# Nanobody Recognition of a Phage Tail Protein from Flavonifractor

The most distinctive residue of this binding site is a strand glutamate on the target, a phage tail protein from Flavonifractor. It offers a negative charge beside a largely hydrophobic strand surface, so a binder must satisfy both. The binder here is a nanobody, a single antibody domain that makes most of its contacts through its loops. All structures and binding outcomes below are computed, not measured in an experiment.

Target sequence: MKFSIDGQEFNVIVTELARKGRVSESKLSGDVKSGAHFRDIIGTYYDYEMTVGSNALSETEYDALFEILTAPVESHEVVLPYGAGTLSFRAYIEDTSDSMTADNGKTRRWGNLSVQFYAQKPQRRPA

Starting nanobody sequence: DVQLVESGGGLVQPGGSLRLSCAASGRSISDYTVGWFRQAPGKEREFVVAINARGRPLDAVSLEGRFTISRDNAKNTVYLQINSLRPEDTAVYYCASVEDIGGESIFSPGNIDYWGQGTLVTVSS

Backbone model:
């Protein structure tokens, strides 16, 4: 799978790429006298959860990706698969994790990279 | 309105190269994600490649890097360079565009704003 983050492309072997859509409402929303719930729709946010397979990248490529994903910045520009096409958006990155898979005093290896992308703004807005 | 006109299709030999063009009129493509879908006979339309308004491309992995997209906003045109052509690349190639609003765009068939008419690429021995 190819994806782009901050203009850098990575070709990874994913074990999972999960897409989640959420339709968000504003604080003007609420229950009315009829018992209905009024919704003032902000839009639809698409969030992603990506799990990269072990040894998917060279050590250098892996370290570069990990530094980007854990950088102390507000957001990242990402281009990810969406249905039969692509989604380009700004994402907050949370819950980046991995694990050490080998350490024998000479060789150190990290893997099982997991990351969550949260949309900064809605990618679909009401008409 | 935006009108998209593809050109550069034709008959080529396996291993050859071809450059498709998508010329836009009506509006500047500077605020659009533009890209390509293709449809082989008897198959569903499939994603090939797109390039967003900031020049970030993403292609289908199955194309093995043989397809390169570029944009020239001054000429209001997007190009698709196809290398190492194979018989399975035989299809009608459609240019498509979707407005990039505030850095956000969904380049997927149900969200496309404008489609071109298509140009036929045939790869035969």

Residues are numbered sequentially along each chain shown, not by an antibody convention. The glutamate is target Glu77. In the starting design, nanobody Arg54 and Arg56, both in CDR2, form modelled salt bridges with it. Nearby in CDR2, Leu58 packs against target Val79, Leu80 and Thr86, and Asp59 pairs with target Lys2. CDR3 runs along the neighbouring strand: the backbones of nanobody Ser105 and Phe107 hydrogen-bond with those of target Ser88 and Thr86, while the Ile106 side chain sits among target Tyr82, Leu87, Gln123 and Arg124.

Each variant below is built from the best design so far and compared with it.

1. The first variant combines alanine 50 to threonine, aspartate 59 to glutamate and phenylalanine 107 to methionine. It is a far poorer predicted binder, and the starting design stays the best so far. Ala50 lightly touches target Thr86, Asp59 forms a salt bridge with target Lys2, and the backbone of Phe107 bonds with Thr86. The model finds no reliable placement for the variant, so its new contacts are unknown. The old ones do not explain the loss: glutamate keeps the negative charge, and the bond at 107 is made by backbone.

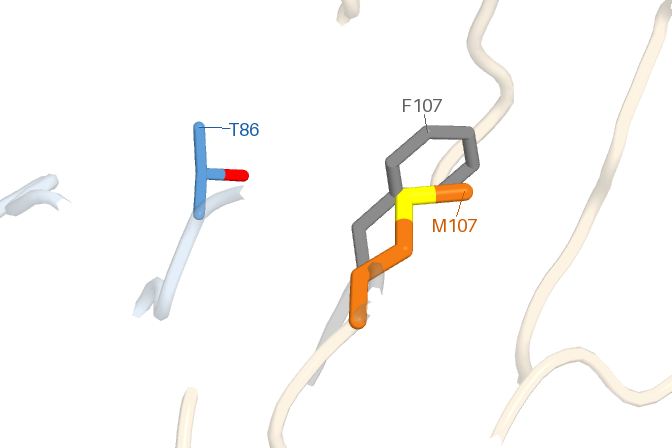
Nanobody phenylalanine 107 (gray) to methionine (orange), laid onto the earlier pose, with target Thr86 in blue. The close-ups each come from a single predicted structure, whose polar contacts are dashed; the text follows the consensus of the predictions, so the two can differ.

2. Here glycine 102 becomes lysine, serine 108 glycine and asparagine 111 glycine, all in CDR3. The result is a large predicted loss, and the starting design is kept. Before the change, Gly102 lies near target Lys121, Ser108 packs on target Tyr82, and Asn111 makes only slight contact with that same tyrosine. The variant's pose is too uncertain to read. Lysine 102 would put a second positive charge near Lys121, which may contribute, though the three mutations cannot be separated.

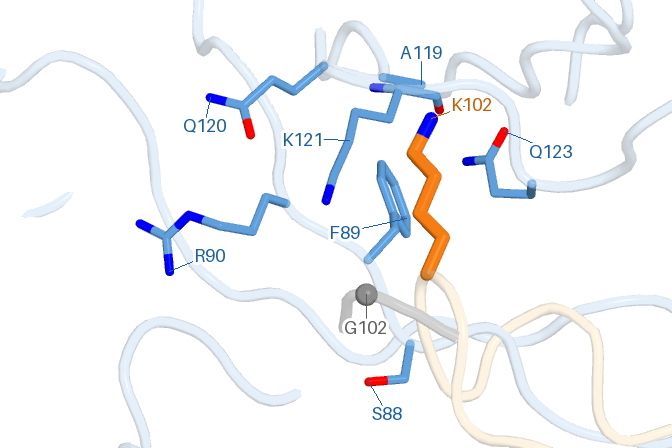
Nanobody glycine 102 to lysine, laid onto the earlier pose, near target Lys121, Gln123 and Phe89.

3. Arginine 56 to aspartate, aspartate 59 to glutamate and glycine 103 to isoleucine make up this variant, a much poorer predicted binder than the starting design, which again stands. Arg56 packs on target Gly7 and pairs with Glu77; Asp59 pairs with Lys2; Gly103 only brushes target Ser88 and Phe89. No dependable pose emerges. A likely contributor is charge reversal at 56, which would set aspartate against Glu77 where arginine had been attracted to it.

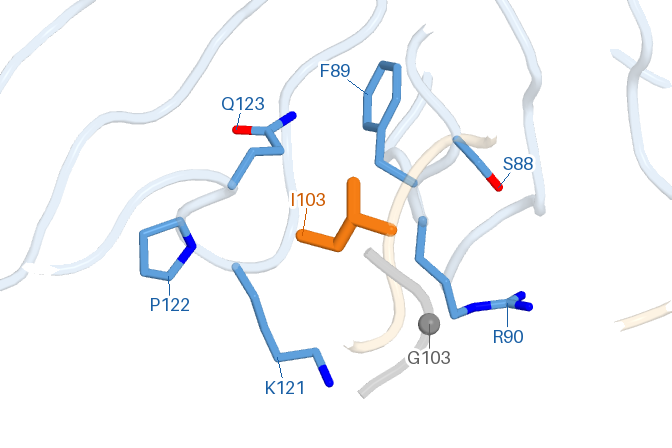
Nanobody glycine 103 to isoleucine, laid onto the earlier pose, beside target Ser88, Phe89 and Arg90.

4. Two CDR3 mutations, isoleucine 106 to phenylalanine and serine 108 to threonine, give a better predicted binder, and both are carried forward in the new best design so far. Ile106 already packs on target Tyr82, Leu87, Gln123 and Arg124; phenylalanine keeps all four and adds Tyr46. Threonine 108 keeps Tyr82 and adds Gly85. Elsewhere, Leu58 gains target Met1, while Arg54 loses a hydrogen bond to Ser88. The larger aromatic side chain at 106 probably suits this partly aromatic pocket, but the gain belongs to the pair.

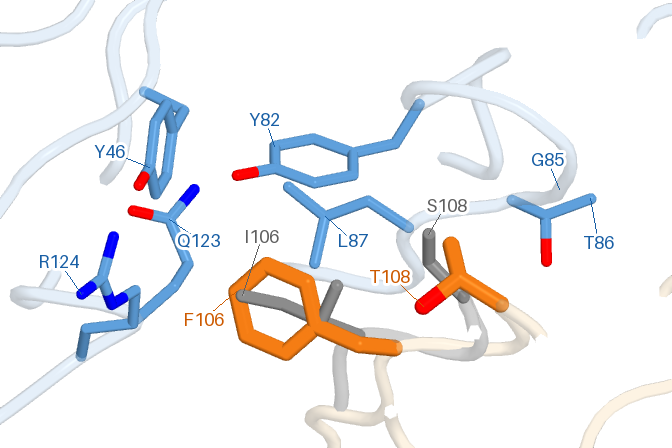
Nanobody isoleucine 106 to phenylalanine and serine 108 to threonine, with target Tyr46, Tyr82, Gly85 and Leu87.

5. Next come arginine 54 to tyrosine, leucine 58 to valine and threonine 108 to glycine. This is a far poorer predicted binder, so the design with Phe106 and Thr108 is retained. In that design, Arg54 pairs with Glu77, Leu58 packs on target Met1, Val79, Leu80, Pro81 and Thr86, and Thr108 packs on Tyr82 and Gly85. The model cannot place the variant with confidence. Valine is smaller than leucine and may fill the hydrophobic surface less well, but the blame cannot be assigned to it alone.

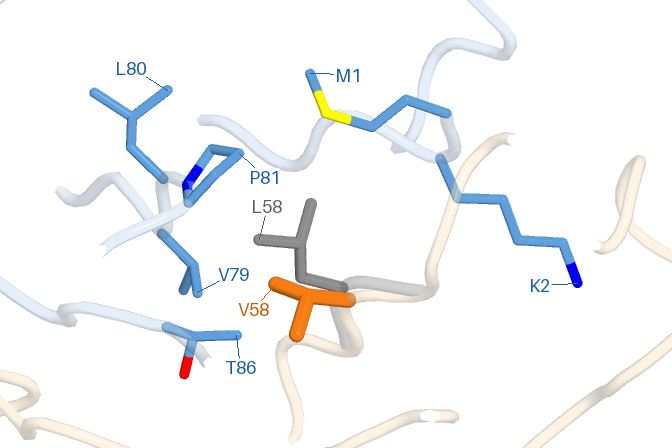
Nanobody leucine 58 to valine, laid onto the earlier pose, over target Met1, Val79, Leu80 and Pro81.

6. This variant carries arginine 56 to tyrosine, glycine 103 to aspartate and glutamate 104 to leucine. A large predicted loss follows, and the best design so far does not change. There, Arg56 packs on Gly7 and pairs with Glu77, Gly103 lies lightly against Ser88 and Phe89, and Glu104 packs on Phe89 and Gln123 while pairing with target Arg125. Uncharged leucine cannot keep that last salt bridge. With no trustworthy pose, though, the contacts do not show which mutation matters.

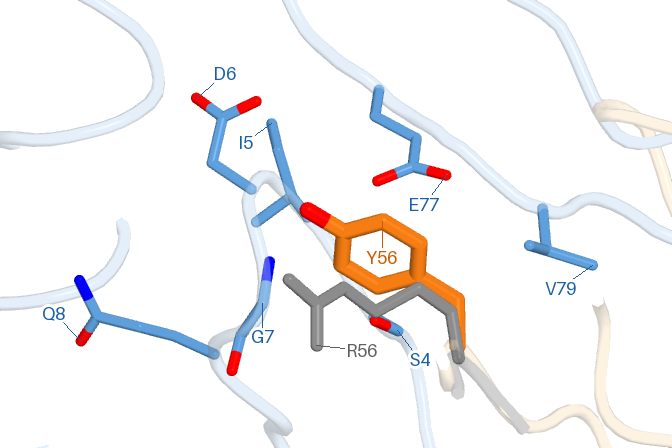
Nanobody arginine 56 to tyrosine, laid onto the earlier pose, near target Ser4, Asp6, Gly7 and Glu77.

7. Arginine 54 to glutamine, leucine 58 to valine and threonine 108 to valine are tried together. The variant is a much poorer predicted binder and is set aside. The contacts at stake are the Arg54 salt bridge with Glu77, the broad hydrophobic packing of Leu58, and Thr108 against Tyr82 and Gly85; none can be traced in the variant, whose placement is unreliable. Glutamine is polar but uncharged, so it cannot replace the salt bridge, one plausible cost among three mutations.

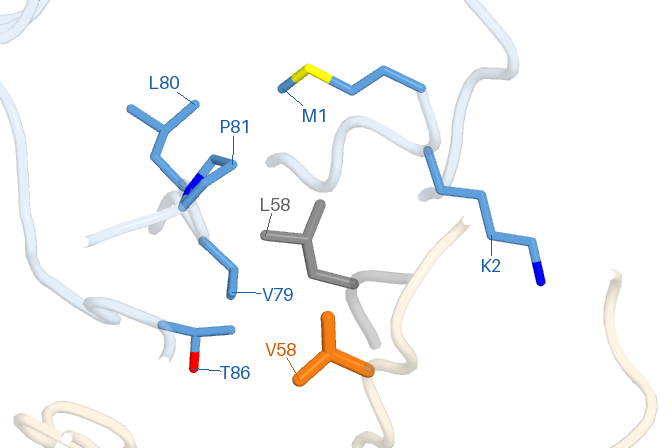
Nanobody leucine 58 to valine, beside target Met1, Val79, Leu80, Pro81 and Thr86.

8. With alanine 50 to isoleucine, arginine 54 to tyrosine and threonine 108 to proline, the outcome is a large predicted loss, leaving the best design so far in place. Ala50 makes a light contact with Thr86, Arg54 pairs with Glu77, and Thr108 packs on Tyr82 and Gly85. The model does not settle on a pose. Isoleucine is much bulkier than alanine and may crowd position 50, but its effect is not isolated from the other two.

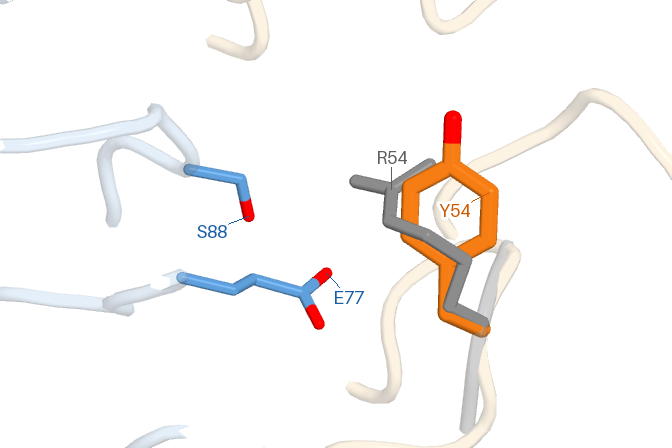
Nanobody arginine 54 to tyrosine, laid onto the earlier pose, with target Glu77 and Ser88.

9. Arginine 56 to tyrosine and glycine 103 to aspartate yield a variant about level with the best design so far, which is kept. Arg56 held Gly7 and a salt bridge to Glu77. Tyrosine gives up the charge pairing but packs on Ser4, Asp6, Gly7, Glu77 and Val79, and its side chain hydrogen-bonds to the backbone of Gly7. Aspartate 103 makes only light contacts, including with Glu77. The wider tyrosine packing probably compensates for the lost salt bridge. Trial 6 differs from this variant only by leucine 104, so leucine is the costly step in that setting.

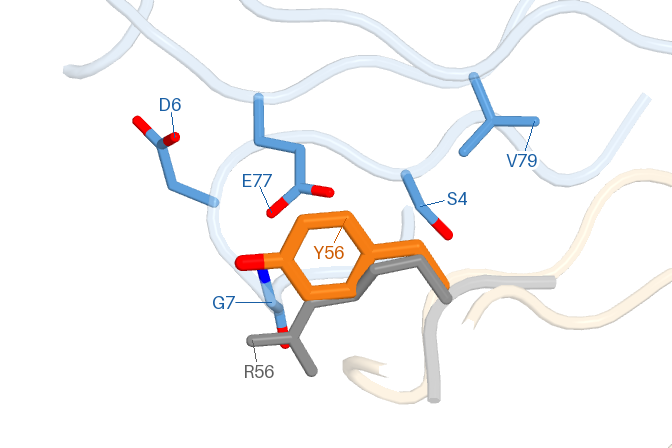
Nanobody arginine 56 to tyrosine, with target Ser4, Asp6, Gly7, Glu77 and Val79.

10. The mutations here are alanine 53 to glycine, glutamate 104 to phenylalanine and phenylalanine 106 to valine. The variant is a far poorer predicted binder and is not carried forward. This time a pose can be read, but it is a different one. Position 53 has no steady target contact before or after. Phenylalanine 104 now packs on target Lys2, Phe3, Val12, Val14 and Pro81, and valine 106 on Val14 and Leu17, abandoning the pocket around Tyr46 and Tyr82. Valine's smaller, non-aromatic side chain may hold that pocket less well.

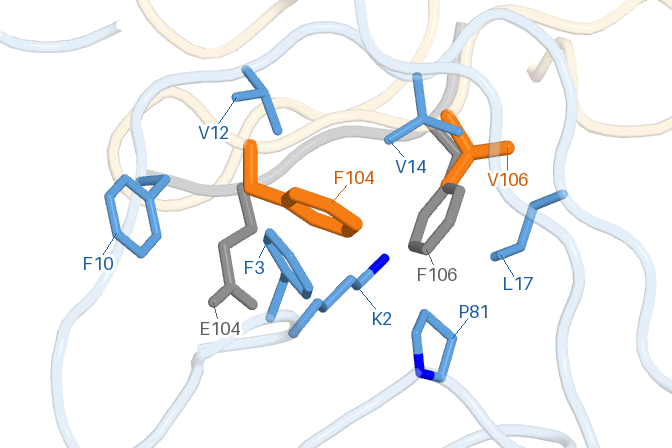
Nanobody glutamate 104 to phenylalanine and phenylalanine 106 to valine, the old binder laid onto the new pose, with target Phe3, Val12, Val14 and Leu17.

11. Serine 105 to aspartate, phenylalanine 107 to tyrosine and threonine 108 to serine alter three neighbours in CDR3. Together they bring a large predicted loss, and the best design so far remains. The backbones of Ser105 and Phe107 bond with those of Ser88 and Thr86, while Thr108 packs on Tyr82 and Gly85. No firm pose is available for the variant. Aspartate places a charge where serine was neutral, which may disturb this segment, though the other mutations could matter as much.

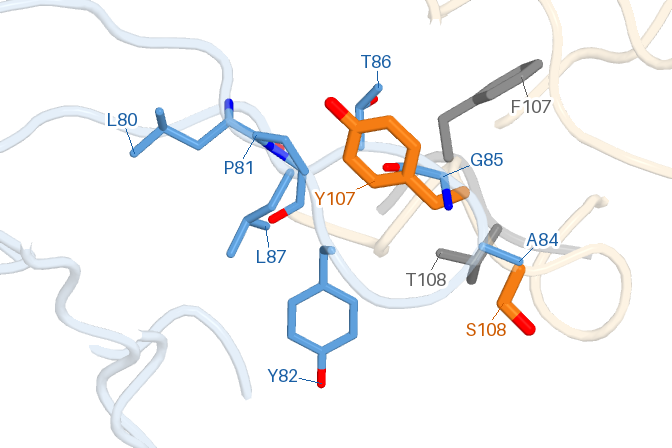
Nanobody phenylalanine 107 to tyrosine and threonine 108 to serine, laid onto the earlier pose, near target Tyr82, Gly85 and Thr86.

12. Glycine 103 to aspartate is paired with glutamate 104 to leucine, this time with Arg56 left intact. The variant is a much poorer predicted binder, and the best design so far stands. Gly103 touches Ser88 and Phe89 only lightly; Glu104 packs on Phe89 and Gln123 and pairs with Arg125. The pose is again unresolved. Keeping the arginine at 56 does not rescue the aspartate and leucine combination, and the known contacts do not explain why it fares so badly.

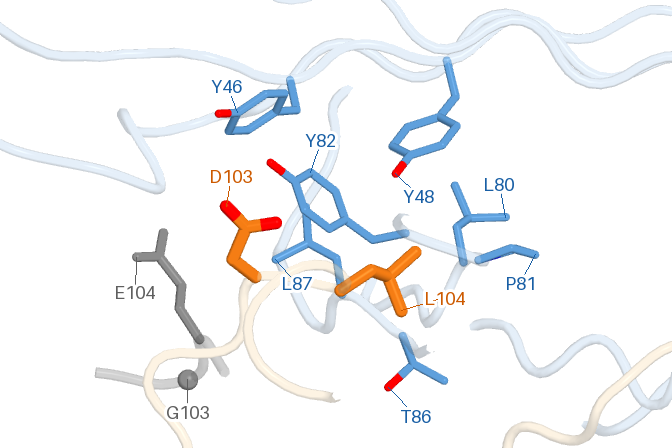
Nanobody glycine 103 to aspartate and glutamate 104 to leucine, laid onto the earlier pose, with target Tyr46, Leu80, Tyr82 and Leu87.

13. In CDR2, asparagine 52 becomes aspartate and aspartate 59 becomes methionine. This is a large predicted loss, and neither mutation is kept. Asn52 hydrogen-bonds to Glu77 and Ser88, while the Asp59 side chain packs on Lys2 and hydrogen-bonds to its backbone. The variant has no well-defined pose. Aspartate 52 would bring a negative charge up to Glu77, so repulsion is a reasonable suspect, but methionine also removes the polar group that served Lys2.

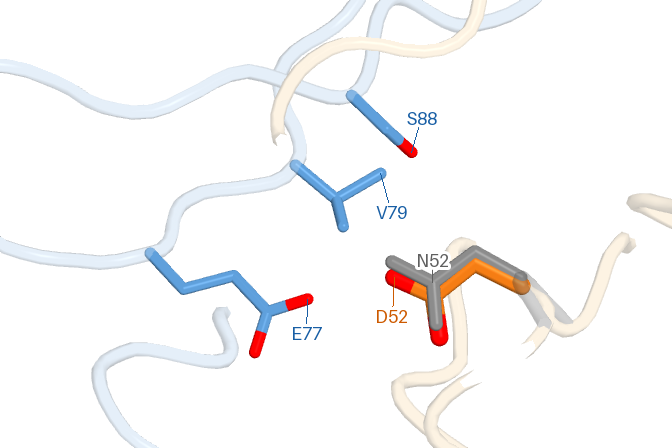
Nanobody asparagine 52 to aspartate, laid onto the earlier pose, with target Glu77, Val79 and Ser88.

14. Glycine 102 to proline, phenylalanine 107 to tyrosine and proline 109 to isoleucine form the next variant. It is a far poorer predicted binder, and the best design so far is unchanged. Gly102 and Pro109 make only slight contacts, with Lys121 and Ala84 respectively, whereas Phe107 supplies the backbone bond with Thr86. The modelled placement is not reliable. Such modest side-chain contacts do not account for so large a drop.

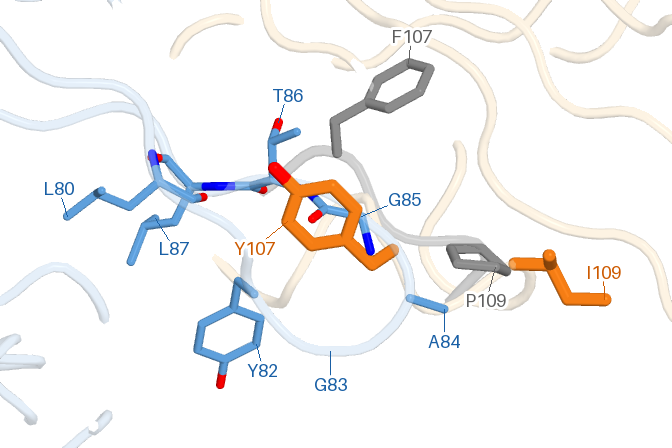
Nanobody phenylalanine 107 to tyrosine and proline 109 to isoleucine, laid onto the earlier pose, near target Tyr82, Ala84, Gly85 and Thr86.

15. Aspartate 59 to glycine, phenylalanine 106 to serine and proline 109 to leucine are combined. The variant is a much poorer predicted binder and is dropped. Asp59 serves Lys2, Phe106 packs on Tyr46, Tyr82, Leu87, Gln123 and Arg124, and Pro109 lightly meets Ala84. No secure pose replaces these contacts. Serine is small and polar, so it probably cannot fill the space that phenylalanine occupies, although the loss of Asp59 may contribute too.

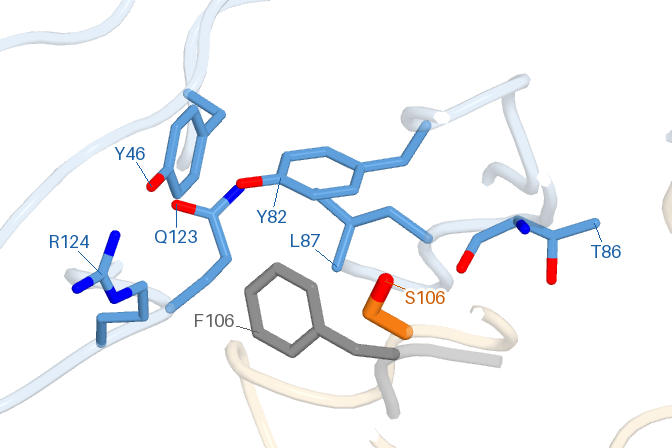
Nanobody phenylalanine 106 to serine, laid onto the earlier pose, with target Tyr46, Tyr82, Leu87 and Arg124.

16. Arginine 54 to tyrosine, arginine 56 to tyrosine and glutamate 104 to leucine produce a far better predicted binder, which becomes the best design so far. Both salt bridges to Glu77 and the one to Arg125 disappear. Tyrosine 54 still packs on Glu77; tyrosine 56 packs on Ser4, Asp6, Gly7 and Glu77, and its side chain hydrogen-bonds to the backbones of Asp6 and Gly7. Leucine 104 keeps Gln123 but loses Phe89, while the Gly103 backbone gains a hydrogen bond with that of Phe89. The tyrosines' aromatic and polar character probably offsets the lost charges, but the gain belongs to all three mutations together.

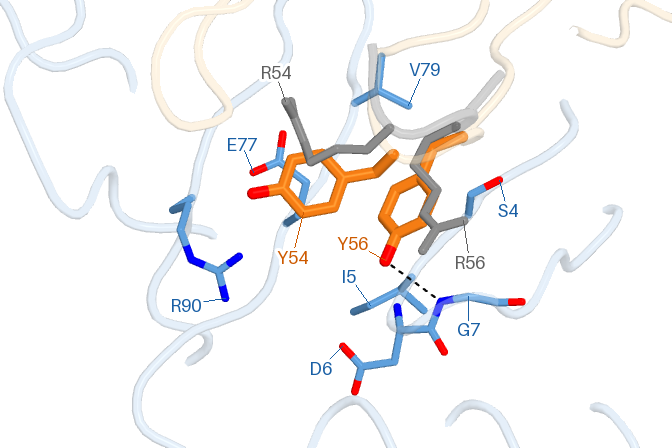
Nanobody arginine 54 and arginine 56, both to tyrosine, with target Ser4, Asp6, Gly7 and Glu77.

This last variant is the overall best, and by a large predicted margin over the starting design. It carries five mutations: tyrosine 54, tyrosine 56, leucine 104, phenylalanine 106 and threonine 108.

Final nanobody sequence: DVQLVESGGGLVQPGGSLRLSCAASGRSISDYTVGWFRQAPGKEREFVVAINAYGYPLDAVSLEGRFTISRDNAKNTVYLQINSLRPEDTAVYYCASVEDIGGLSFFTPGNIDYWGQGTLVTVSS

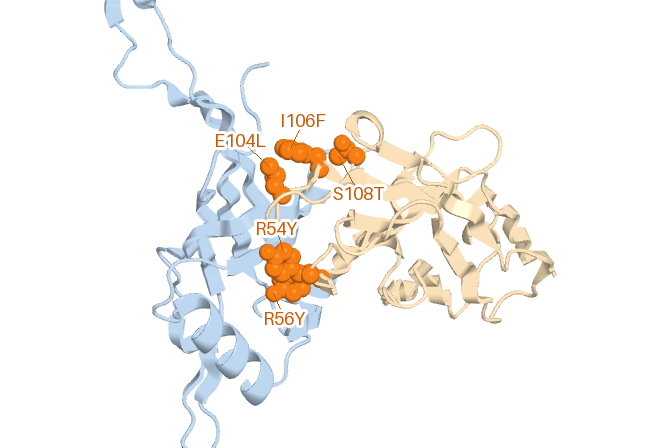
The whole final complex, with the target in pale blue, the nanobody in pale orange, and the side chains that differ from the start as orange spheres.

What this target wants from a binder, as far as the predictions show, is a CDR3 that lies along its strand and a CDR2 that covers the surface around Glu77. In CDR3, the backbones of residues 103, 105 and 107 bond with those of target Phe89, Ser88 and Thr86. The predictions favor glycine, serine and phenylalanine there, though every replacement was tested alongside others. Position 106 wants a large aromatic side chain for the pocket formed by Tyr46, Tyr82 and Leu87; the variants with valine or serine there fared badly. At 108, threonine is favored, while glycine, valine, proline and serine all appeared in failing combinations.

In CDR2, tyrosine at 56 is the better supported choice: with aspartate 103 it held level, and it belongs to the best design. Tyrosine at 54 is less certain, since it failed in two combinations and succeeded in one. Leucine at 58 suits the hydrophobic patch, and asparagine 52 and aspartate 59 are best left alone, with the caution that none of their replacements was tested singly. Leucine at 104 depends on its setting: it failed twice beside aspartate 103 and succeeded beside glycine 103 with both tyrosines present.

The predictions advise against placing negative charge near Glu77, shrinking the side chain at 106, or disturbing the CDR3 segment that pairs with the strand. They also suggest that salt bridges to Glu77 are dispensable when tyrosines offer broad packing and hydrogen bonds in their place.